# Substitutions in a nanobody against a MOSC domain protein

The target was a MOSC domain-containing protein from Intrasporangiaceae.

Target sequence: MNATVSSLYIYPDSDSPGQELDSVDVTPSGPEGNRSKKHAVHLVSVDDYVATHPKANIVLDMDASVLARLVGEVVRLGDCTLRVTQSPSQCAGVYAEVVTPGSIAVDDELQVATA

Starting nanobody: EVQLVESGGGLVQPGGSLRLSCAASGFYIELYVMSWVRQAPGKGLEWIGEINKLGDTNYNPSLKSLVTISRDNSKNTLYLQMNSLRAEDTATYYCTASRRRSPGNFSAYLYWGQGTTVTVSS

Predicted complex (target, then binder):
Amino acid sequence: MNATVSSLYIYPDSDSPGQELDSVDVTPSGPEGNRSKKHAVHLVSVDDYVATHPKANIVLDMDASVLARLVGEVVRLGDCTLRVTQSPSQCAGVYAEVVTPGSIAVDDELQVATA
Amino acid sequence: EVQLVESGGGLVQPGGSLRLSCAASGFYIELYVMSWVRQAPGKGLEWIGEINKLGDTNYNPSLKSLVTISRDNSKNTLYLQMNSLRAEDTATYYCTASRRRSPGNFSAYLYWGQGTTVTVSS
Repeated sequence: MNATVSSLYIYPDSDSPGQELDSVDVTPSGPEGNRSKKHAVHLVSVDDYVATHPKANIVLDMDASVLARLVGEVVRLGDCTLRVTQSPSQCAGVYAEVVTPGSIAVDDELQVATA
Repeated sequence: EVQLVESGGGLVQPGGSLRLSCAASGFYIELYVMSWVRQAPGKGLEWIGEINKLGDTNYNPSLKSLVTISRDNSKNTLYLQMNSLRAEDTATYYCTASRRRSPGNFSAYLYWGQGTTVTVSS
């Protein structure tokens, strides 16, 4: 899998445009500085991000259909591993929970934990 | 294919204003940190400023009062407005893209346009 992190965002509250980051520390509850949410992490493809601008944390350079098929998988980005849990009903991308906290940076490559 | 194409250069009188455009293709400018860089004849590269992925700008302090960077994501186009131009602003102006904020770190710039030449002369 050659998908990489194109951009990283946190949204400290629901009414702000968010903050763009080169790297972010991901805690068990999600990216540090992000507002409290039911789903710790929100990932989206580049094309879906540009189309609808969901308030997602991680924008990935991969096909949206490929990203959606990762539901149920554990993925690694940088020092962090995430379990992709579901597609949202109301917006683009996928939600994930944090398995191993760690740092994620722009250009980190996404790796599926099983071969 | 990734391409950056600058336009709007030309001859301008001292004290004048000029707006440069940079049309991008092959990538979404809103997912990159976009920068303007210039090179005066016989001189090194000079960083003018950048606009980050959320539209926030950061400028070379020596040029901050003279320039404004903006973009139109729907047209995939970056702009540079220059005011109160002086002979020392004569240069080739380049549009660039990087993955991260990289003020003046030219080795981090992945994509470069061919440049557009601005001549400030009476």

All structures and binding outcomes were estimated by computation, and none was measured. Numbering is sequential along each chain and follows no antibody scheme.

The starting design used all three binding loops. In CDR1, Y28, E30 and L31 lay against a target helix bearing V46, D47, Y49 and V50, and the nearby H53. In CDR2, N52, K53 and L54 gathered around target E20. In CDR3, R99 and R100 reached target D22, V106 and D107. Each variant was made from, and compared with, the best design so far, called the incumbent.

## E30I and K53R

Binder E30, which touched target V50 and hydrogen-bonded to target H53, became isoleucine. K53, which bonded to the target's S6 backbone and formed a salt bridge with its E20, became arginine. For predicted binding, the pair was very harmful. No reliable pose emerged, and the two effects could not be separated.

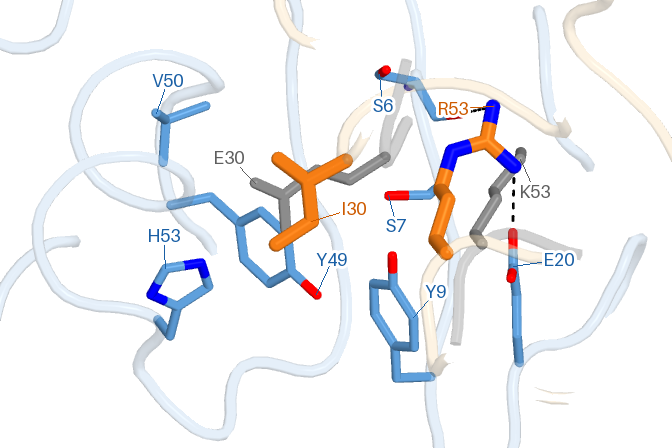
E30I and K53R, with old side chains gray, new ones orange, and target residues including S6, E20, V50 and H53 blue. Throughout, dashed lines are the polar contacts of just the one model drawn; the text counts only contacts that most of the models share.

## E30V

Valine alone replaced E30 beside target V50 and H53. For this variant, computed binding strength shrank sharply. The complex could not be placed with confidence, but valine is shorter than glutamate and its side chain cannot hydrogen-bond, suggesting that the link to target H53 mattered.

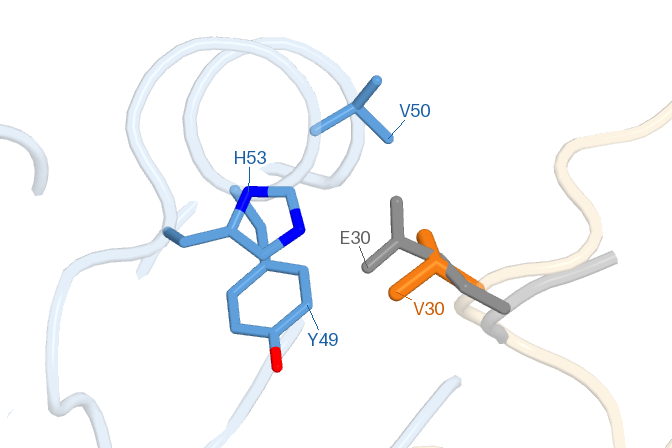
E30V beside target Y49, V50 and H53.

## R101H

Binder R101, which only grazed target D22, became histidine. Through this substitution, predicted affinity rose, and the variant became the incumbent. The H101 backbone hydrogen-bonded to target D22, although K53 lost its salt bridge. The more compact residue may have let CDR3 settle against the target.

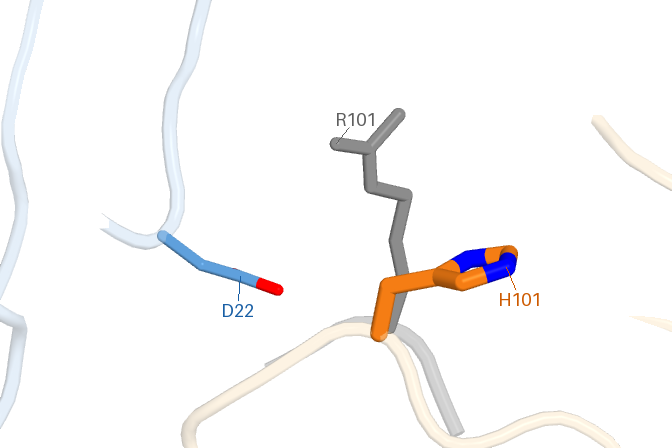
R101H beside target D22.

## K53R

Arginine replaced K53, which contacted target S6, S7 and E20. Modelled binding after K53R was greatly reduced, with no dependable pose. Since the charge was preserved, the size or shape of arginine's tip was the likelier difficulty.

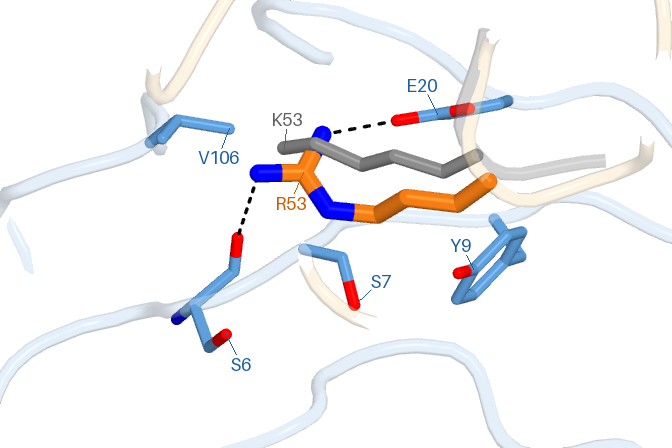
K53R among target S6, S7, Y9 and E20.

## L54H

Binder L54, resting against target Y9, G18, Q19 and E20, was changed to histidine. What followed for predicted binding was severe impairment. No trustworthy arrangement was found; a flat, polar ring may have fitted this surface less well than leucine's branched hydrocarbon.

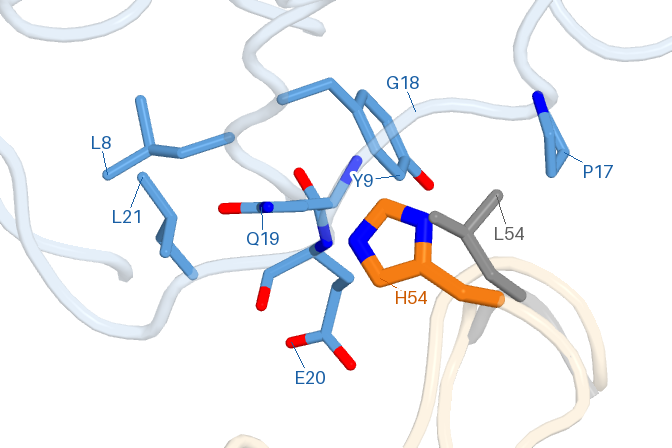
L54H, laid onto the earlier design's pose, near target Y9, G18, Q19 and E20.

## R100Y

Tyrosine replaced R100, which lay against target D22 and V106 and bonded to the latter's backbone. For expected binding, this was essentially inconsequential, and the incumbent kept arginine. Y100 preserved those contacts and added a hydrogen bond to target D107, suggesting that positive charge was dispensable here.

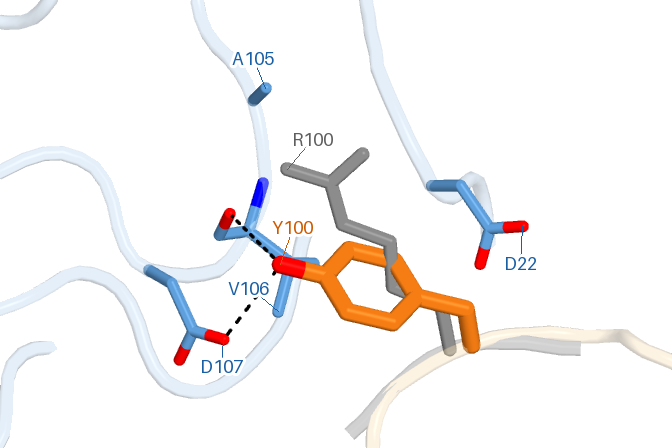
R100Y beside target D22, V106 and D107.

## E30V and L31V

Valines replaced both E30, the partner of target V50 and H53, and L31, which touched target V46 and Y49. The variant's computed binding strength dropped steeply. V30 met target Y49 instead of its former partners, while V31 kept both helix contacts and added target S6. Losing the bond to target H53 could have been enough, so the effect of L31V remained unknown.

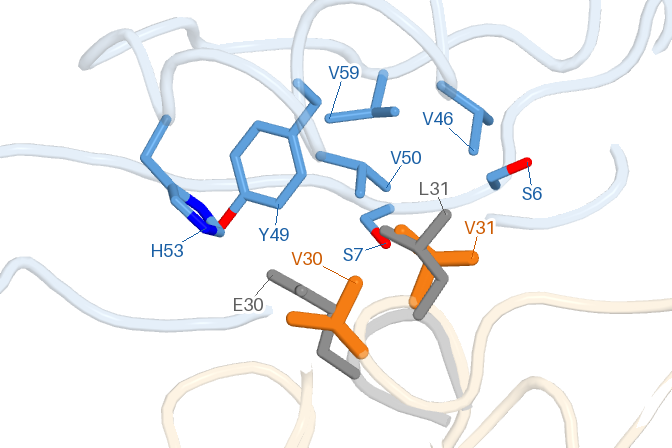
E30V and L31V near target S6, V46, Y49, V50 and H53.

## N52Y

Binder N52, by now only brushing target E20, became tyrosine. With this substitution, predicted affinity rose, and Y52 was carried forward. It packed against target E20, and the L54 backbone gained a hydrogen bond to the same glutamate, though R99 lost its bond to target V5. The larger side chain plausibly helped seat CDR2.

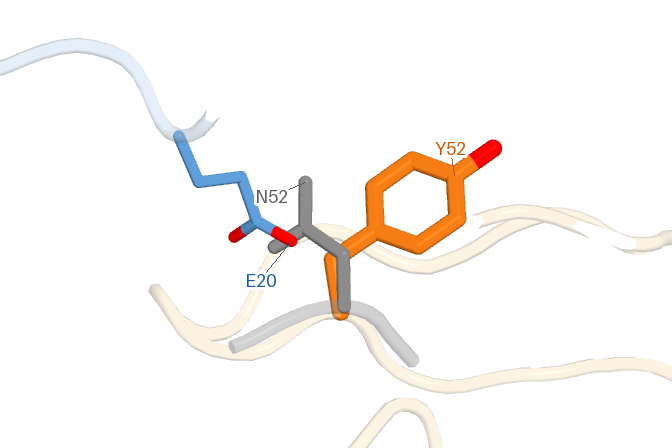
N52Y beside target E20.

## R99S and L110K

Serine replaced R99, which contacted target S6 and V106 and formed a salt bridge with target D107. Lysine replaced L110, which had no steady target contact. Modelled binding afterwards was improved, and both substitutions entered the incumbent. S99 hydrogen-bonded to target D107, while K110 found no lasting partner. These sparser contacts did not explain the gain, and neither substitution could be credited alone.

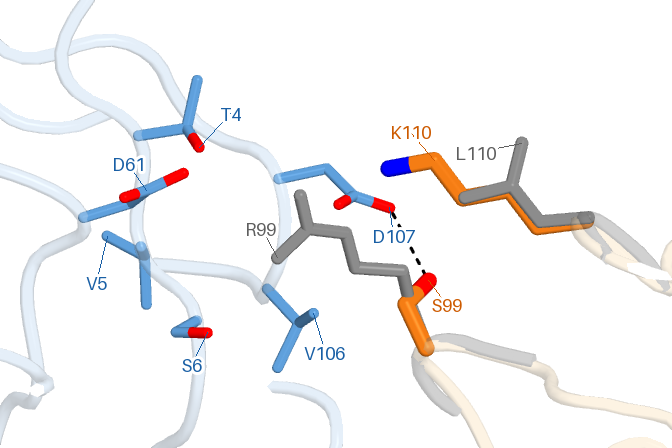
R99S and L110K, with target S6, V106 and D107.

## L54Q

Binder L54, which touched target Y9, Q19 and E20, was changed to glutamine. The predicted consequence was impaired binding. Q54 added a hydrogen bond to the target's E20 backbone and traded contact with target Q19 for G18. As with histidine, a polar group seemed a poor exchange for leucine's nonpolar packing.

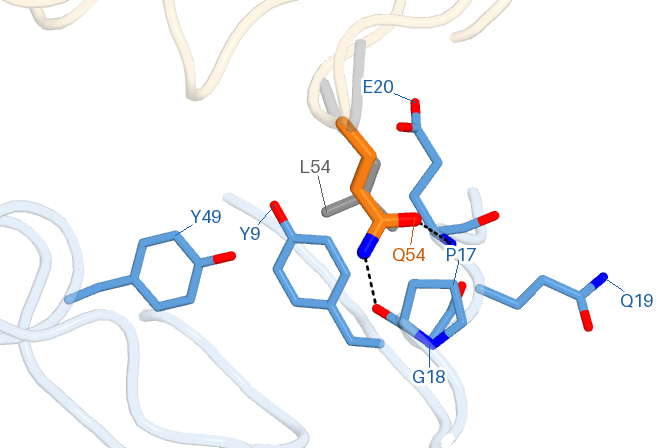
L54Q near target Y9, G18, Q19 and E20.

## Y28F and E30R

Binder Y28, which lay on target V46, D47 and V50 and hydrogen-bonded to that aspartate, became phenylalanine. E30, bonded to target H53, became arginine. For computed binding, the combination was highly damaging and left no credible pose. Removing the hydroxyl, reversing the charge, or both could have been responsible.

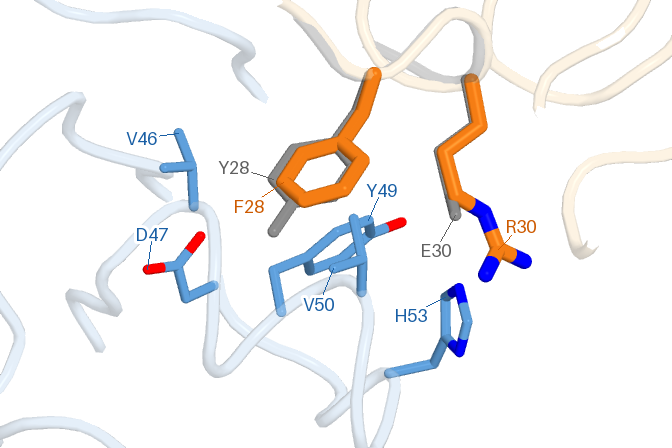
Y28F and E30R, laid onto the earlier design's pose, near target V46, D47, V50 and H53.

## E30V in the updated incumbent

Valine again replaced E30, which still contacted target V50 and H53. Predicted binding strength shrank. This time a pose was available, in which V30 only skimmed target Y9, V50 and H53, supporting the inference that glutamate's reach and hydrogen bond mattered.

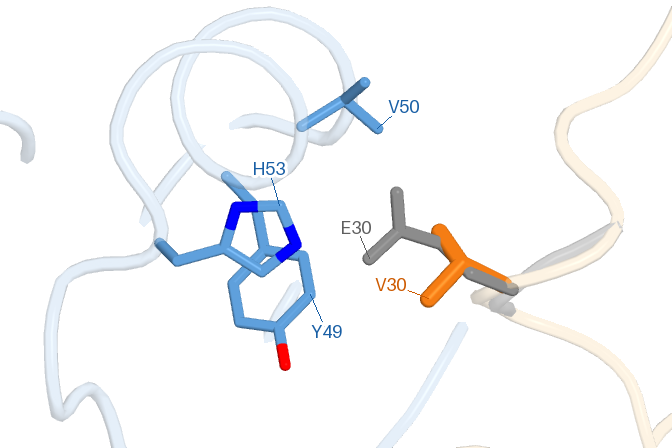
E30V near target Y49, V50 and H53.

## Y52N

Binder Y52, packed against target E20, was returned to asparagine. Through this reversal, expected affinity fell. N52 still touched target E20, but CDR1 lost packing against target V46, D47 and V59. Tyrosine may therefore have influenced how the whole nanobody sat.

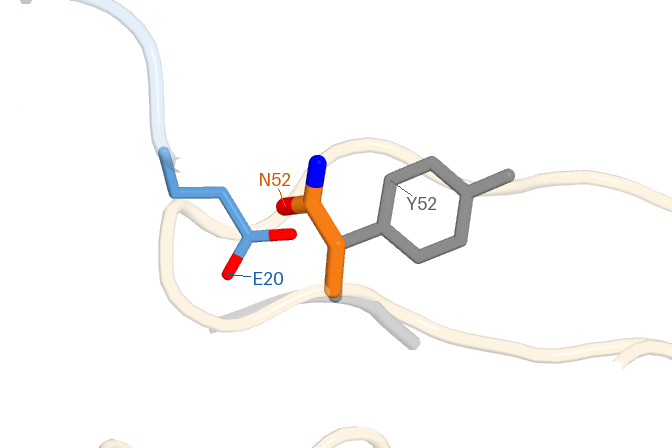
Y52N beside target E20.

## K53R and H101R

Arginines replaced K53, bonded to target S6 and E20, and H101, now hydrogen-bonded to target E20 and D22. Binding after the pair was predicted to be reduced. Both arginines formed salt bridges with target E20, but position 101 lost target D22, and Y52 lost its packing. Two bulky cations may have crowded one glutamate.

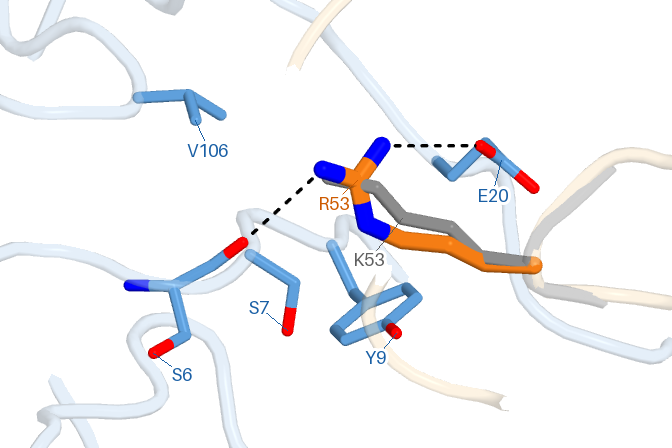
K53R near target S6, S7, Y9 and E20.

## K53Q

Binder K53, spanning the target's S6 backbone and E20, was changed to glutamine. What followed was a large loss of modelled binding, with no reliable pose. Shorter and neutral, glutamine probably could not reproduce lysine's reach or its attraction to this acidic region.

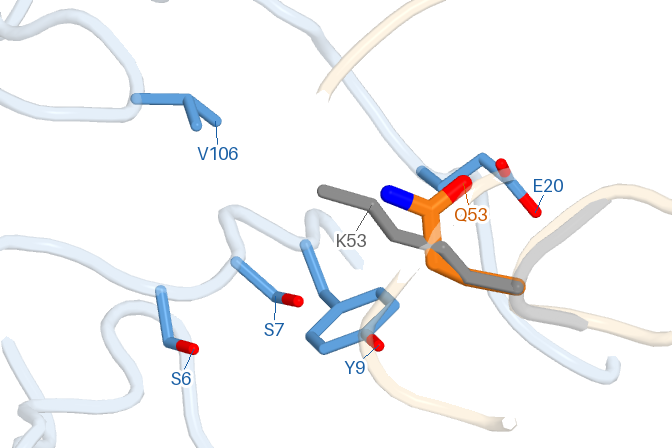
K53Q, laid onto the earlier design's pose, near target S6, S7 and E20.

## E30V and S99R

Valine replaced E30, removing the partner of target H53, and arginine replaced S99, which bonded to target D107. For predicted binding, this was very harmful. V30 scarcely reached target Y9 and V50, while R99 formed salt bridges with target D61 and D107. The loss exceeded that from E30V alone in this incumbent, hinting that serine suited position 99 better despite those bridges.

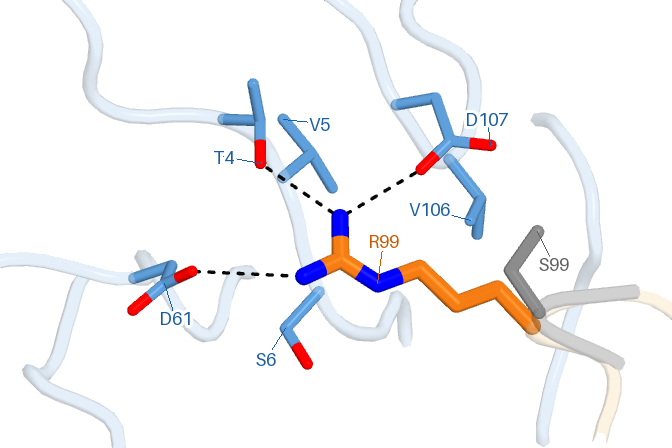
S99R near target T4, D61, V106 and D107.

## K53R in the updated incumbent

Arginine alone replaced K53 between target S6 and E20. The variant's computed binding strength declined. R53 kept lysine's hydrogen bonds, added a salt bridge to target E20 and touched target S7 and Y9. However, CDR1 lost packing against target V46, D47 and V59, so accommodating the larger group may have shifted the binder.

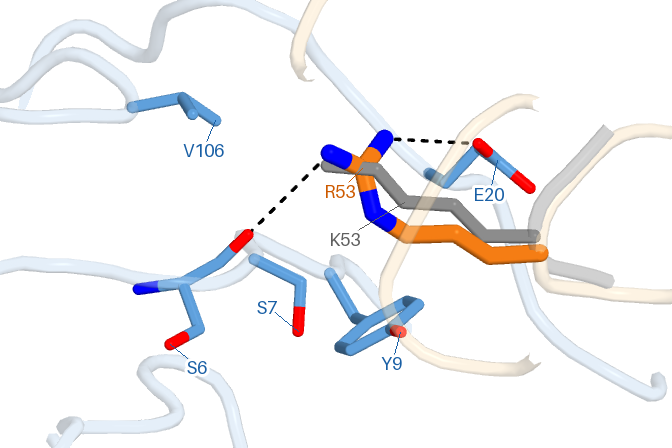
K53R beside target S6, S7, Y9 and E20.

## E30I

Binder E30, against target V50 and H53, became isoleucine. With this modification, predicted affinity fell. I30 touched target H53 without a hydrogen bond and missed target V50, while Y28 and L31 also lost packing. Like valine, it apparently could not stand in for the carboxylate.

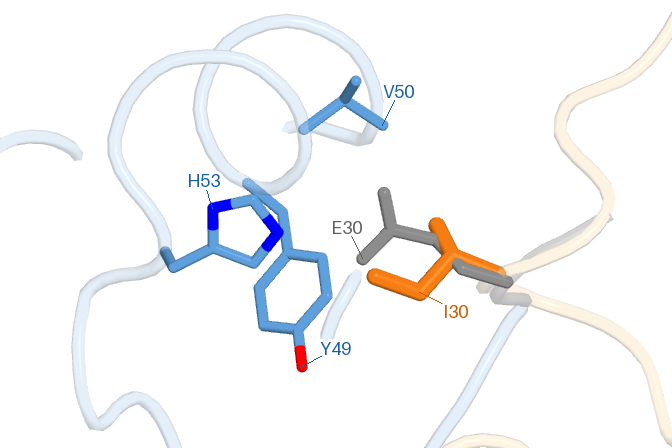
E30I beside target Y49, V50 and H53.

## L54P

Proline replaced L54, which touched target Y9 and Q19 and bonded through its backbone to target E20. Expected binding afterwards was greatly reduced, and no convincing pose remained. Proline lacks an amide hydrogen and restricts the backbone, so it probably broke that bond or distorted CDR2.

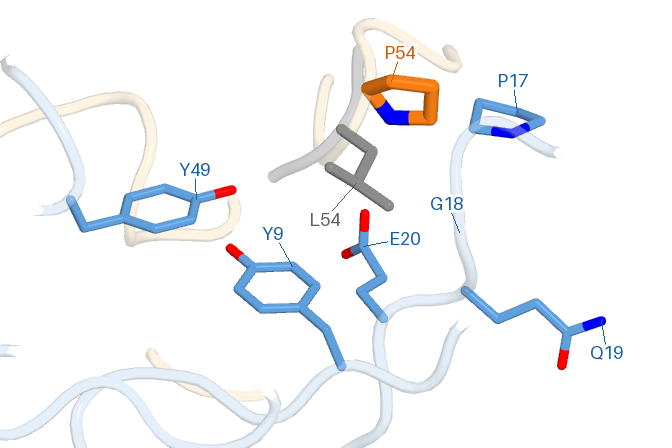
L54P, laid onto the earlier design's pose, near target Y9, Q19 and E20.

## The best design and what the target wants

The best design carried N52Y, R99S, R101H and L110K, and its predicted binding was far better than that of the start.

Final sequence: EVQLVESGGGLVQPGGSLRLSCAASGFYIELYVMSWVRQAPGKGLEWIGEIYKLGDTNYNPSLKSLVTISRDNSKNTLYLQMNSLRAEDTATYYCTASSRHSPGNFSAYKYWGQGTTVTVSS

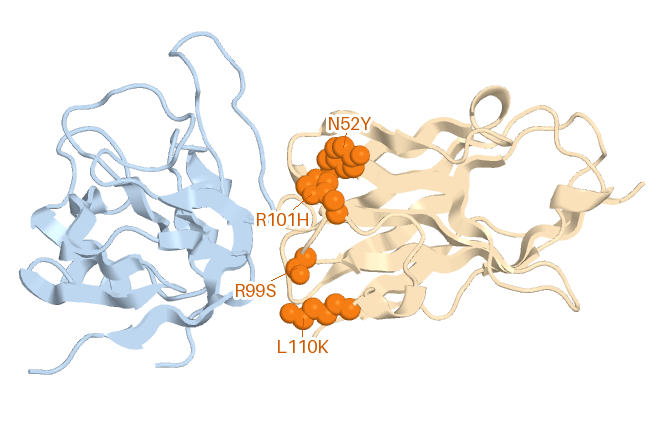
The final complex, with the target pale blue, the binder pale orange, and side chains that differ from the start as orange spheres.

Along the target helix, the predictions favored glutamate at binder position 30, able to hydrogen-bond to target H53. Y28 and L31 supplied the neighboring packing, though neither was varied alone.

Around target E20, they favored tyrosine at binder position 52, lysine at 53, and leucine at 54 with its backbone free to hydrogen-bond. Histidine at 101 linked target E20 and D22. Near target V106 and D107, position 100 accepted arginine or tyrosine, and a small serine at 99 was favored in company with K110.

The predictions argued against branched hydrophobic residues at 30, arginine or glutamine at 53, and polar residues or proline at 54. Added salt bridges did not ensure better predicted binding, which seemed to depend more on keeping all three loops seated together.